# A nanobody against a response regulator receiver domain

The most distinctive residue of this site was a helix tryptophan, surrounded by side chains from the binder's framework and CDR loops. It belonged to the target, a response regulator receiver domain-containing protein from the Rhizobium/Agrobacterium group. All structures and outcomes here came from computational predictions of the interface, and none was measured.

Target sequence: MKRPTILLLEDQPLVSWDVEEMLRDAGLGEAVMMASCRDAEAWLVDRSPDAAVLDIFLRDGECVEIAETLVRRNIPFVVHSAHSEPSDAHAVFLHGQWISKPADPTELLHAIRLCLLQAHCA

Starting nanobody (VHH): QVQLQESGGGLVQAGGSLRLSCAASEHVSDIWAMGWFRQAPGKEREFVAAIDWDDGSTYYADSVKGRFTISRDNAKRTQYLQMSSLKPEDTAVYYCAAKILERDGDTGILHRYWGQGTQVTVSS

Modelled complex:
């Protein structure tokens, strides 16, 4: 009866609302929404999500340390980014599933479902 | 404890204008963004417009771009939606939405809130 926790790290209001609505409509889990790398770092000190959706570039910087923490803890994640070309990405973000912005809602939701399946197998 | 109070809905003829407003409770201290969604009978709720509370950047659905204008008054904790050139397809319940940054320990978490909705009906 545990509901999955999905960390959403996004600082653009339109995208933040779109992703939150997708998760609610699909009944996949409980969204925890954050707009900065610093807030996500603080949250991760004593908590872990079952999956995450990350934007690489936020107003307070790139979330490399967030991605590194998720990899260390074997937490699967989706990278939801305006950049689809991986040749310039930090290596740690390659551990996630990449979905280009603007995302097809079906594609993004499917990627999140796959993450949640991986979390249960870990 | 966060409350969003909408006003300004009503019945208007096609081509007309309406102005919606939505105020957040006075105790709300850290509005991150406000916006509007709408839902017509038998359809899914859809995004209409949003405004970033810090820098005032605005976002619009393609279906309303050029006809609707969102604005804010930070001092009154109020957003406004000026709707012009209204079409029968704009008929819906319009919901005020807000994302408010709230502290859980040392962490700021965004919480979403909805108003009760206000009916807009555009007659042909």

Residues are numbered sequentially along each chain, without an antibody numbering scheme. The tryptophan was target W17, on a helix that also presented P13, L14, E20 and E21. The binder's CDR3 reached beyond it to the strand at V32 to M34 and a second helix bearing D39 and W43, while CDR2 approached target R59. The starting nanobody was the first running best.

## CDR3 along the target strand and second helix

The predicted interface for I109R was likely equal to that of the running best. Binder I109 in CDR3 had rested against target V32 and M34. Arginine kept both contacts, plausibly through the hydrocarbon part of its side chain, and added a salt bridge to target E30. The extra charge pair brought no evident gain, and isoleucine stayed.

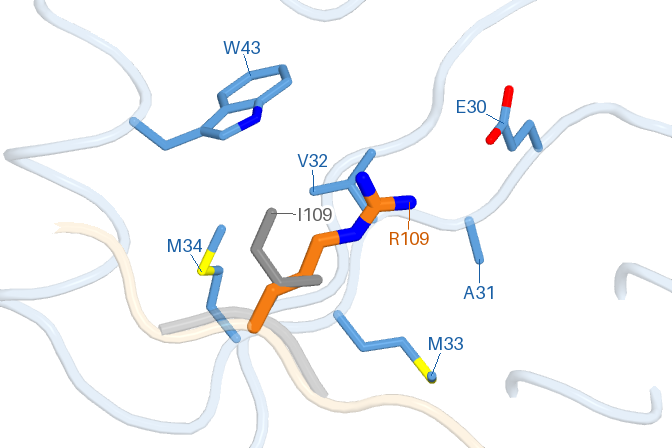
I109R is shown near target E30, V32 and M34, with the old side chain in gray, the new one in orange and target residues in blue. Here and below, any dashes link polar atoms that lie close in one sampled model; a bond that most other predictions lack is treated as absent in the text.

D52N/I109V gave a worse predicted binder. In CDR2, D52 had lain against target P13 and formed a salt bridge with target R59, whereas neutral asparagine only brushed them. Valine at 109 likewise only grazed the strand. Binder K99 picked up a contact with target M33, but two sites had loosened together, and this design could not separate their costs.

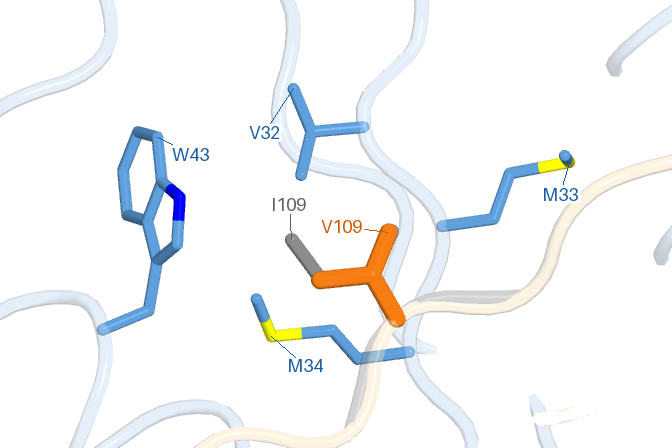
I109V is shown beside target V32, M33, M34 and W43.

Following I109V alone, the nanobody was expected to bind more weakly. Valine is one carbon shorter than isoleucine, and the steady contacts with target V32 and M34 again became marginal. Position 109 apparently needed enough length to reach this hydrophobic surface.

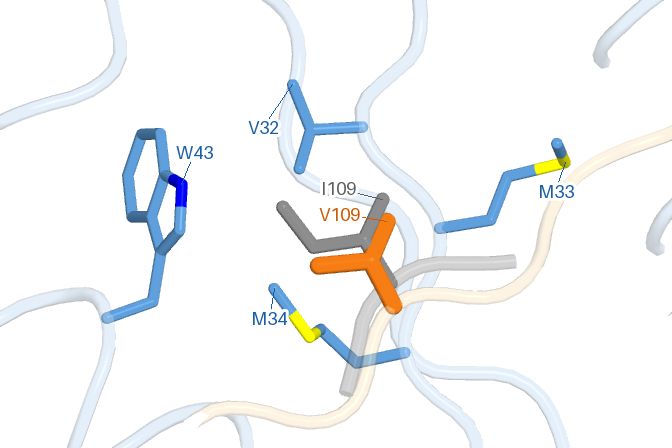
I109V is shown with the target strand from V32 to M34 and with W43.

Predicted binding after G108R was stronger. The CDR3 glycine had offered target D39 only a backbone hydrogen bond. Arginine laid its side chain against D39 and formed a salt bridge, a natural match for a carboxylate and the likely source of the gain. Elsewhere, binder E44 no longer sat close to the similarly charged target D25. G108R was carried forward in the new running best.

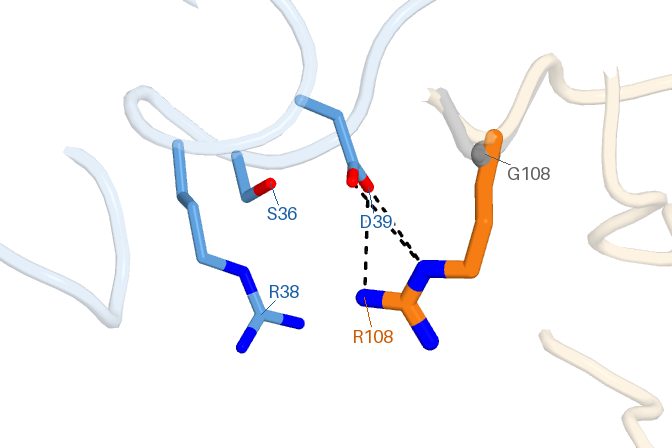
G108R is shown with target S36, R38 and D39.

The I109R variant of this new running best probably bound worse in the model. Arginine still covered target V32 and M34, as isoleucine had, but this time it made no salt bridge to E30. Its charge may have been costly beside a hydrophobic patch without a partner, which would fit the earlier tie when a partner was present.

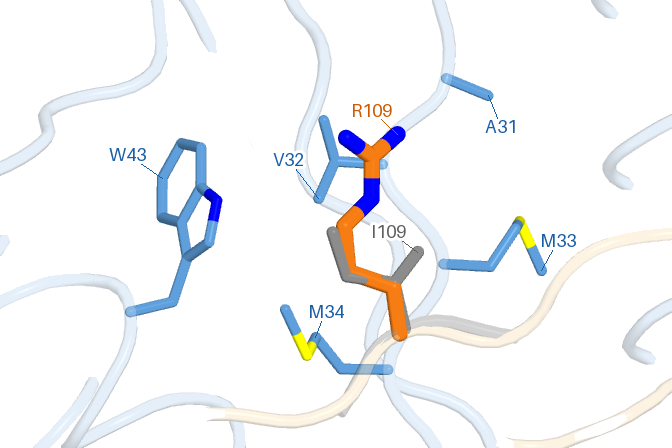
I109R is shown against target V32, M33, M34 and W43.

## The loops around target P13, R59 and the acidic residues

The predicted interface for W32Y was likely worse than that of the running best. Binder W32 in CDR1 had covered target D11, P13, S16 and A35. Tyrosine stayed against D11 and A35 and made hydrogen bonds to R59 and the D11 backbone, but left P13 and S16. Binder A33 also lost target W17, and binder K99 lost its hydrogen bond to the S16 backbone. The new polar contacts apparently did not repay the looser fit against the helix.

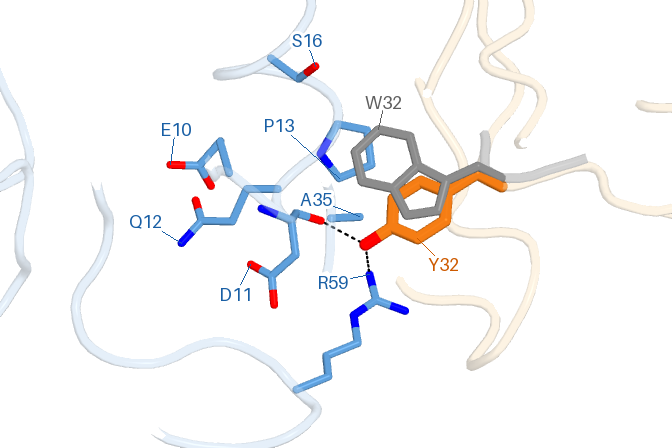
W32Y is shown among target D11, P13, S16, A35 and R59.

V28I/R108G made a worse binder, by prediction. Neither valine nor isoleucine at CDR1 position 28 had a steady target contact. Restoring glycine at 108 traded the salt bridge with target D39 for a backbone hydrogen bond, and binder T107 lost its hold on the D39 backbone and target A42. Binder R103 paired with D39 instead. The reversal at 108 was the likelier cause, given the earlier result for G108R alone.

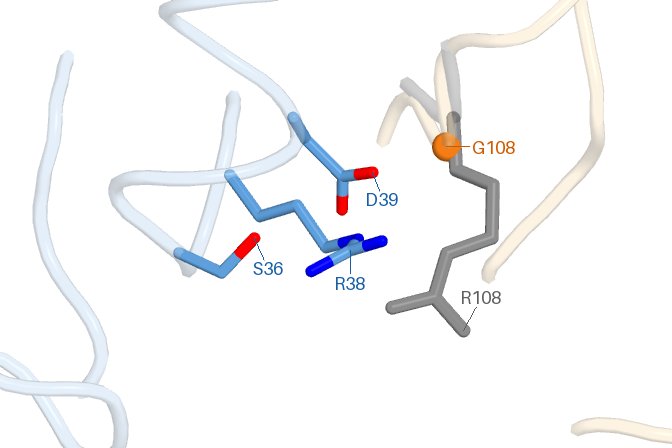
R108G is shown next to target S36, R38 and D39.

Following R108H, the modelled nanobody bound more weakly. Histidine still lay against target D39 and hydrogen-bonded to it, but the salt bridge was gone. Binder D54 gained a salt bridge to target R59 and binder T107 reached target M34, without rescuing the design. Histidine is mostly neutral at physiological pH, so the result suggested that D39 favored a full positive charge.

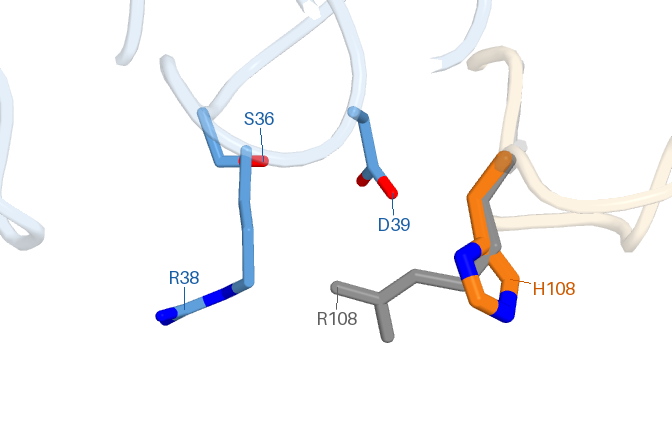
R108H is shown with target S36, R38 and D39.

Predicted binding after R108Y/R112F was far weaker. Binder R108 had paired with target D39, while R112, later in CDR3, had lain against target W17 and formed salt bridges with E20 and E21. Neither aromatic replacement could supply a positive charge. The complex could not be placed reliably, so there were no new contacts to interpret and no way to divide the loss between the mutations.

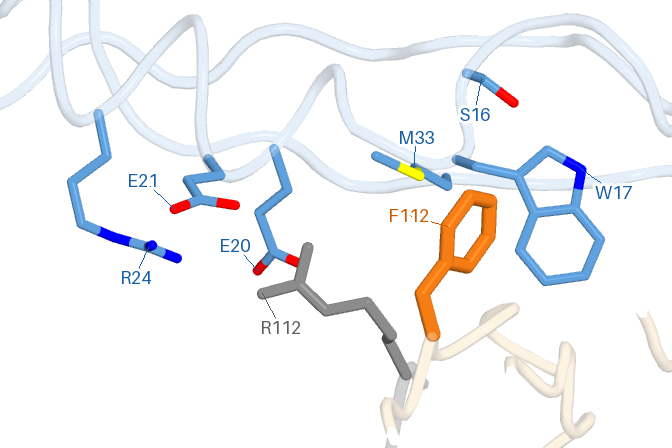
R112F is shown near target W17, E20, E21 and R24.

The W32F variant was predicted to bind about equally well, and tryptophan stayed. Phenylalanine kept target D11, P13 and A35 but gave up S16, which binder K99 now leaned against. Binder T107 gained target M34, while binder Y59 lost target L14 and R112 lost its salt bridge to E20. Phenylalanine held P13 where tyrosine had not, suggesting that an aromatic ring against this proline mattered more than ring size.

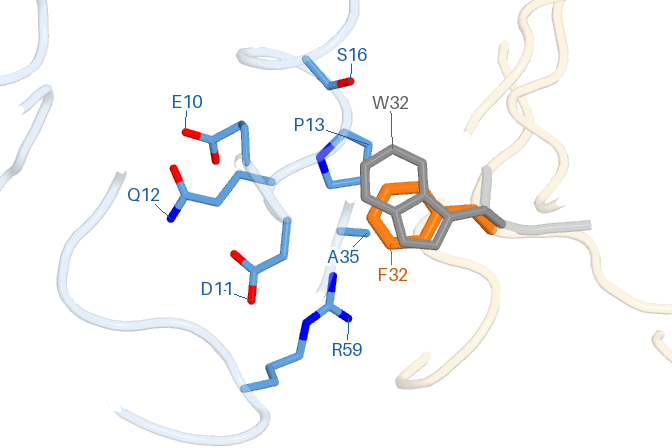
W32F is shown among target D11, P13, S16 and A35.

The predicted interface for W32L/D52F was likely far worse than that of the running best. Both original side chains had touched target P13, and D52 had also paired with target R59. The mutations removed an aromatic ring at one position and replaced a small acid with a bulky ring at the other. No dependable binding arrangement emerged, and neither mutation could be singled out.

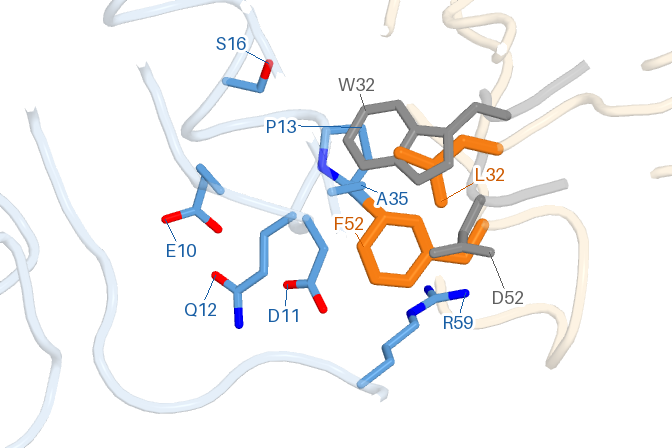
W32L and D52F are shown near target D11, P13, A35 and R59.

D52N/R108H was computed to be a worse binder. Asparagine kept the contact with target P13 and histidine hydrogen-bonded to target D39, but the salt bridges to R59 and D39 both disappeared. Binder A33 also lost target W17. Since R108H had already been unfavorable alone, this design did not establish the cost of D52N.

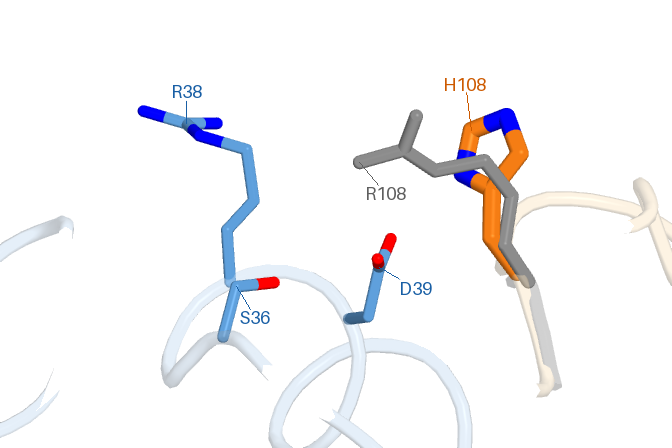
R108H is shown beside target S36, R38 and D39.

Following D52W, the nanobody was predicted to bind far more weakly. Tryptophan spread over target D11, P13 and R59 but could not replace the aspartate's salt bridge. Binder A33 lost target W17, binder Y59 lost L14, and binder K99 lost its hydrogen bond to the S16 backbone. Beyond removing a charge, the large ring probably disturbed how the nanobody sat on the helix.

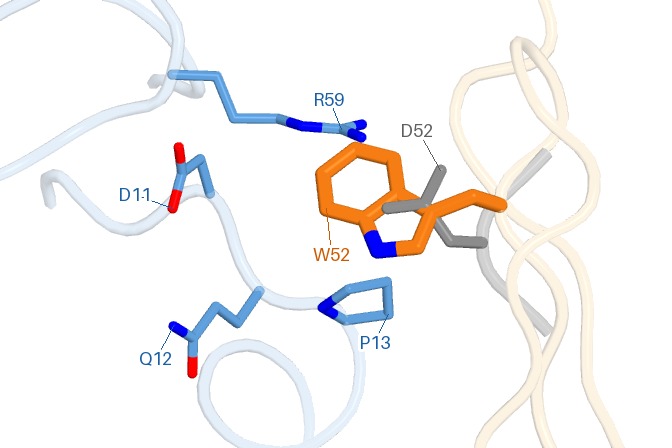
D52W is shown with target D11, Q12, P13 and R59.

## CDR3 and CDR2 across the two helices

Predicted binding after R112D was stronger. Arginine had touched target W17 and paired with E20 and E21, although it also sat near positively charged target R24. Aspartate gave all of this up and lay close to the negative E20. Binder K99 gained contact with target S16, while binder A33 and A50 lost W17 and D52 lost P13. Relief of repulsion from R24 may have helped, but the contacts did not explain the improvement. R112D was carried forward.

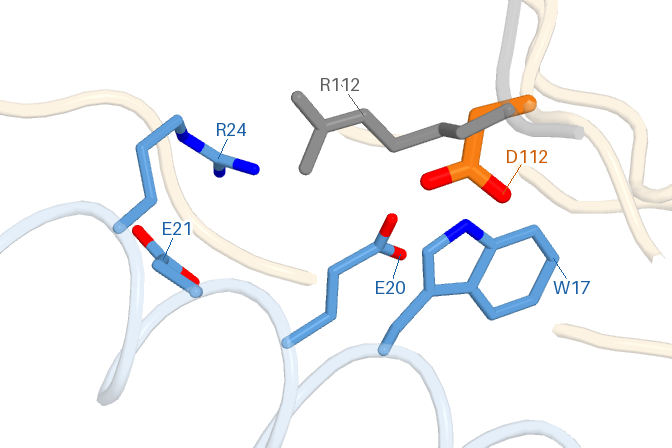
R112D is shown beside target W17, E20, E21 and R24.

The D52E/T107S variant probably bound better in the model. Glutamate kept the salt bridge to target R59 and, perhaps through its extra length, restored contact with P13. Serine in CDR3 preserved the threonine's hydrogen bond to the target D39 backbone and its contacts with A42 and W43. Binder A50 regained target W17, and R108 added a backbone hydrogen bond to D39. Against that, binder K99 lost its salt bridge to E20, I109 lost M34 and L110 lost A35. Both mutations entered the running best, with neither tested alone.

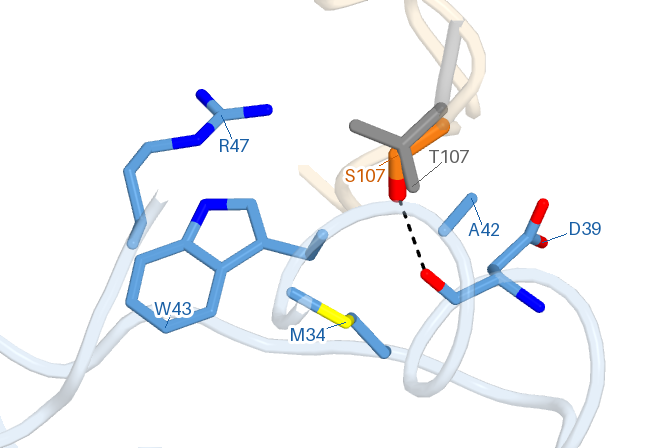
T107S is shown near target D39, A42 and W43.

The predicted interface for L110R was likely far worse than that of the running best. The CDR3 leucine had rested on target M33, with a hydrogen bond between their backbones. Arginine kept both interactions and reached target A35, but brought its charge close to target R59. Binder A50 lost W17, although binder W32 regained S16 and K99 paired with E20 again. Repulsion from R59, along with a charge in a hydrophobic setting, was a plausible cause.

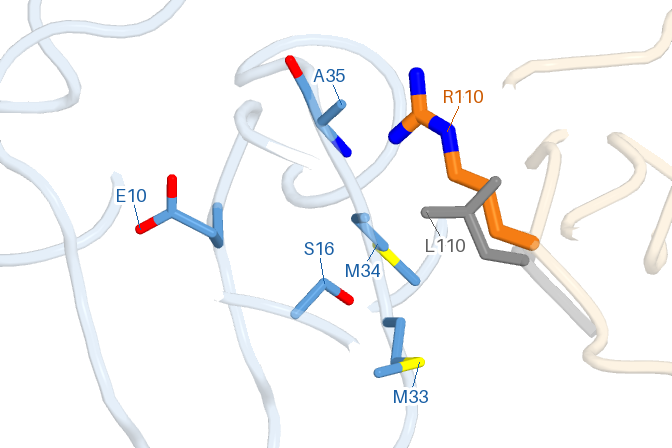
L110R is shown with target E10, S16, M33 and A35.

D106W brought no appreciable change in predicted binding and was not kept. Aspartate and tryptophan alike only skimmed target A42. This CDR3 position seemed to lie at the rim of the interface, where a large ring found little to cover.

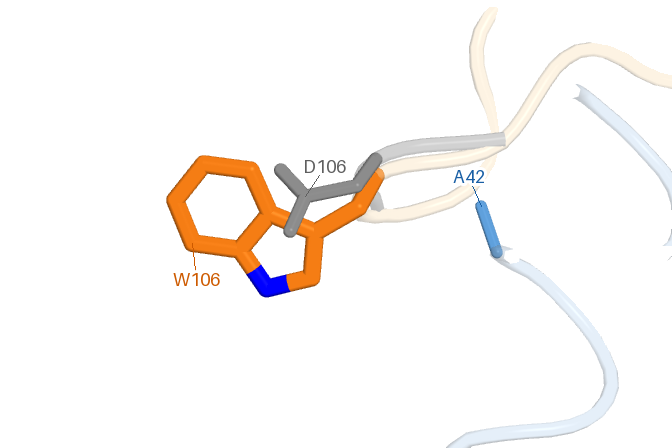
D106W is shown beside target A42.

Following R108G/H111Y, the modelled nanobody bound far more weakly. Glycine kept only the backbone hydrogen bond to target D39. Histidine at CDR3 position 111 had grazed target M33, and tyrosine found no steady contact. The binder shifted on the target, losing the salt bridge from E52 to R59 and the hydrogen bond from S107 to the D39 backbone. Losing R108 probably contributed, but the share due to H111Y remained unknown.

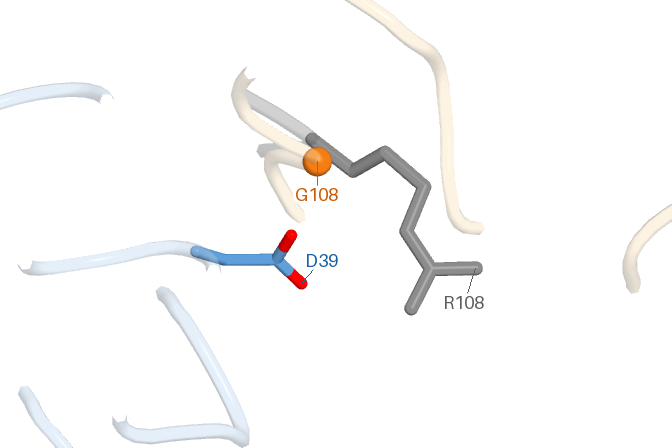
R108G is shown with target D39.

## The interface as a whole

The best design overall carried D52E/T107S/G108R/R112D. It was predicted to bind far better than the starting nanobody, and its interface was modelled with confidence.

Final sequence: QVQLQESGGGLVQAGGSLRLSCAASEHVSDIWAMGWFRQAPGKEREFVAAIEWDDGSTYYADSVKGRFTISRDNAKRTQYLQMSSLKPEDTAVYYCAAKILERDGDSRILHDYWGQGTQVTVSS

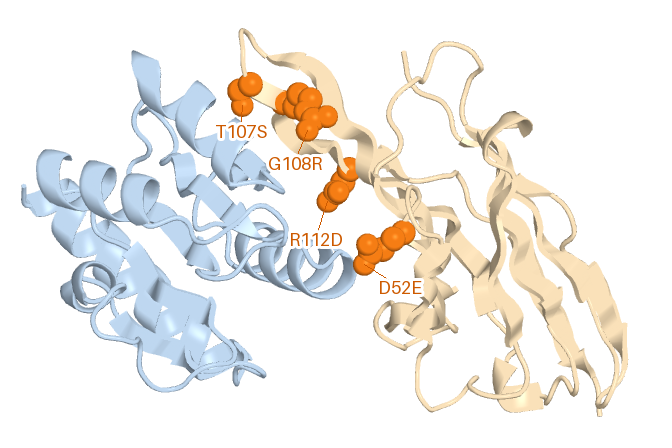
The final complex is shown with the target in pale blue, the binder in pale orange and the side chains that differ from the start as orange spheres.

The predictions favored a hydrophobic center with matched charges around it. In the final model, binder F37, A50, A97 and K99 surrounded target W17, and binder F47 and Y59 covered L14. Binder R45 and D104 paired with target E21 and R47, respectively. None of these positions was mutated, so their preferences remained untested.

Among the mutated positions, the predictions favored arginine at binder 108 for target D39 and an acid at 52 for target R59. They favored tryptophan or phenylalanine at 32 against target P13, isoleucine at 109 against V32, and leucine at 110 against M33. Serine suited 107 in combination with E52, and 106 tolerated a large ring without benefit. Aspartate was preferred to arginine at 112, for unclear reasons.

The changes to avoid, by these predictions, were bulk at binder 52, tyrosine at 32, loss of the charge at 108, a shorter or unpaired charged side chain at 109, and a positive charge at 110 near target R59.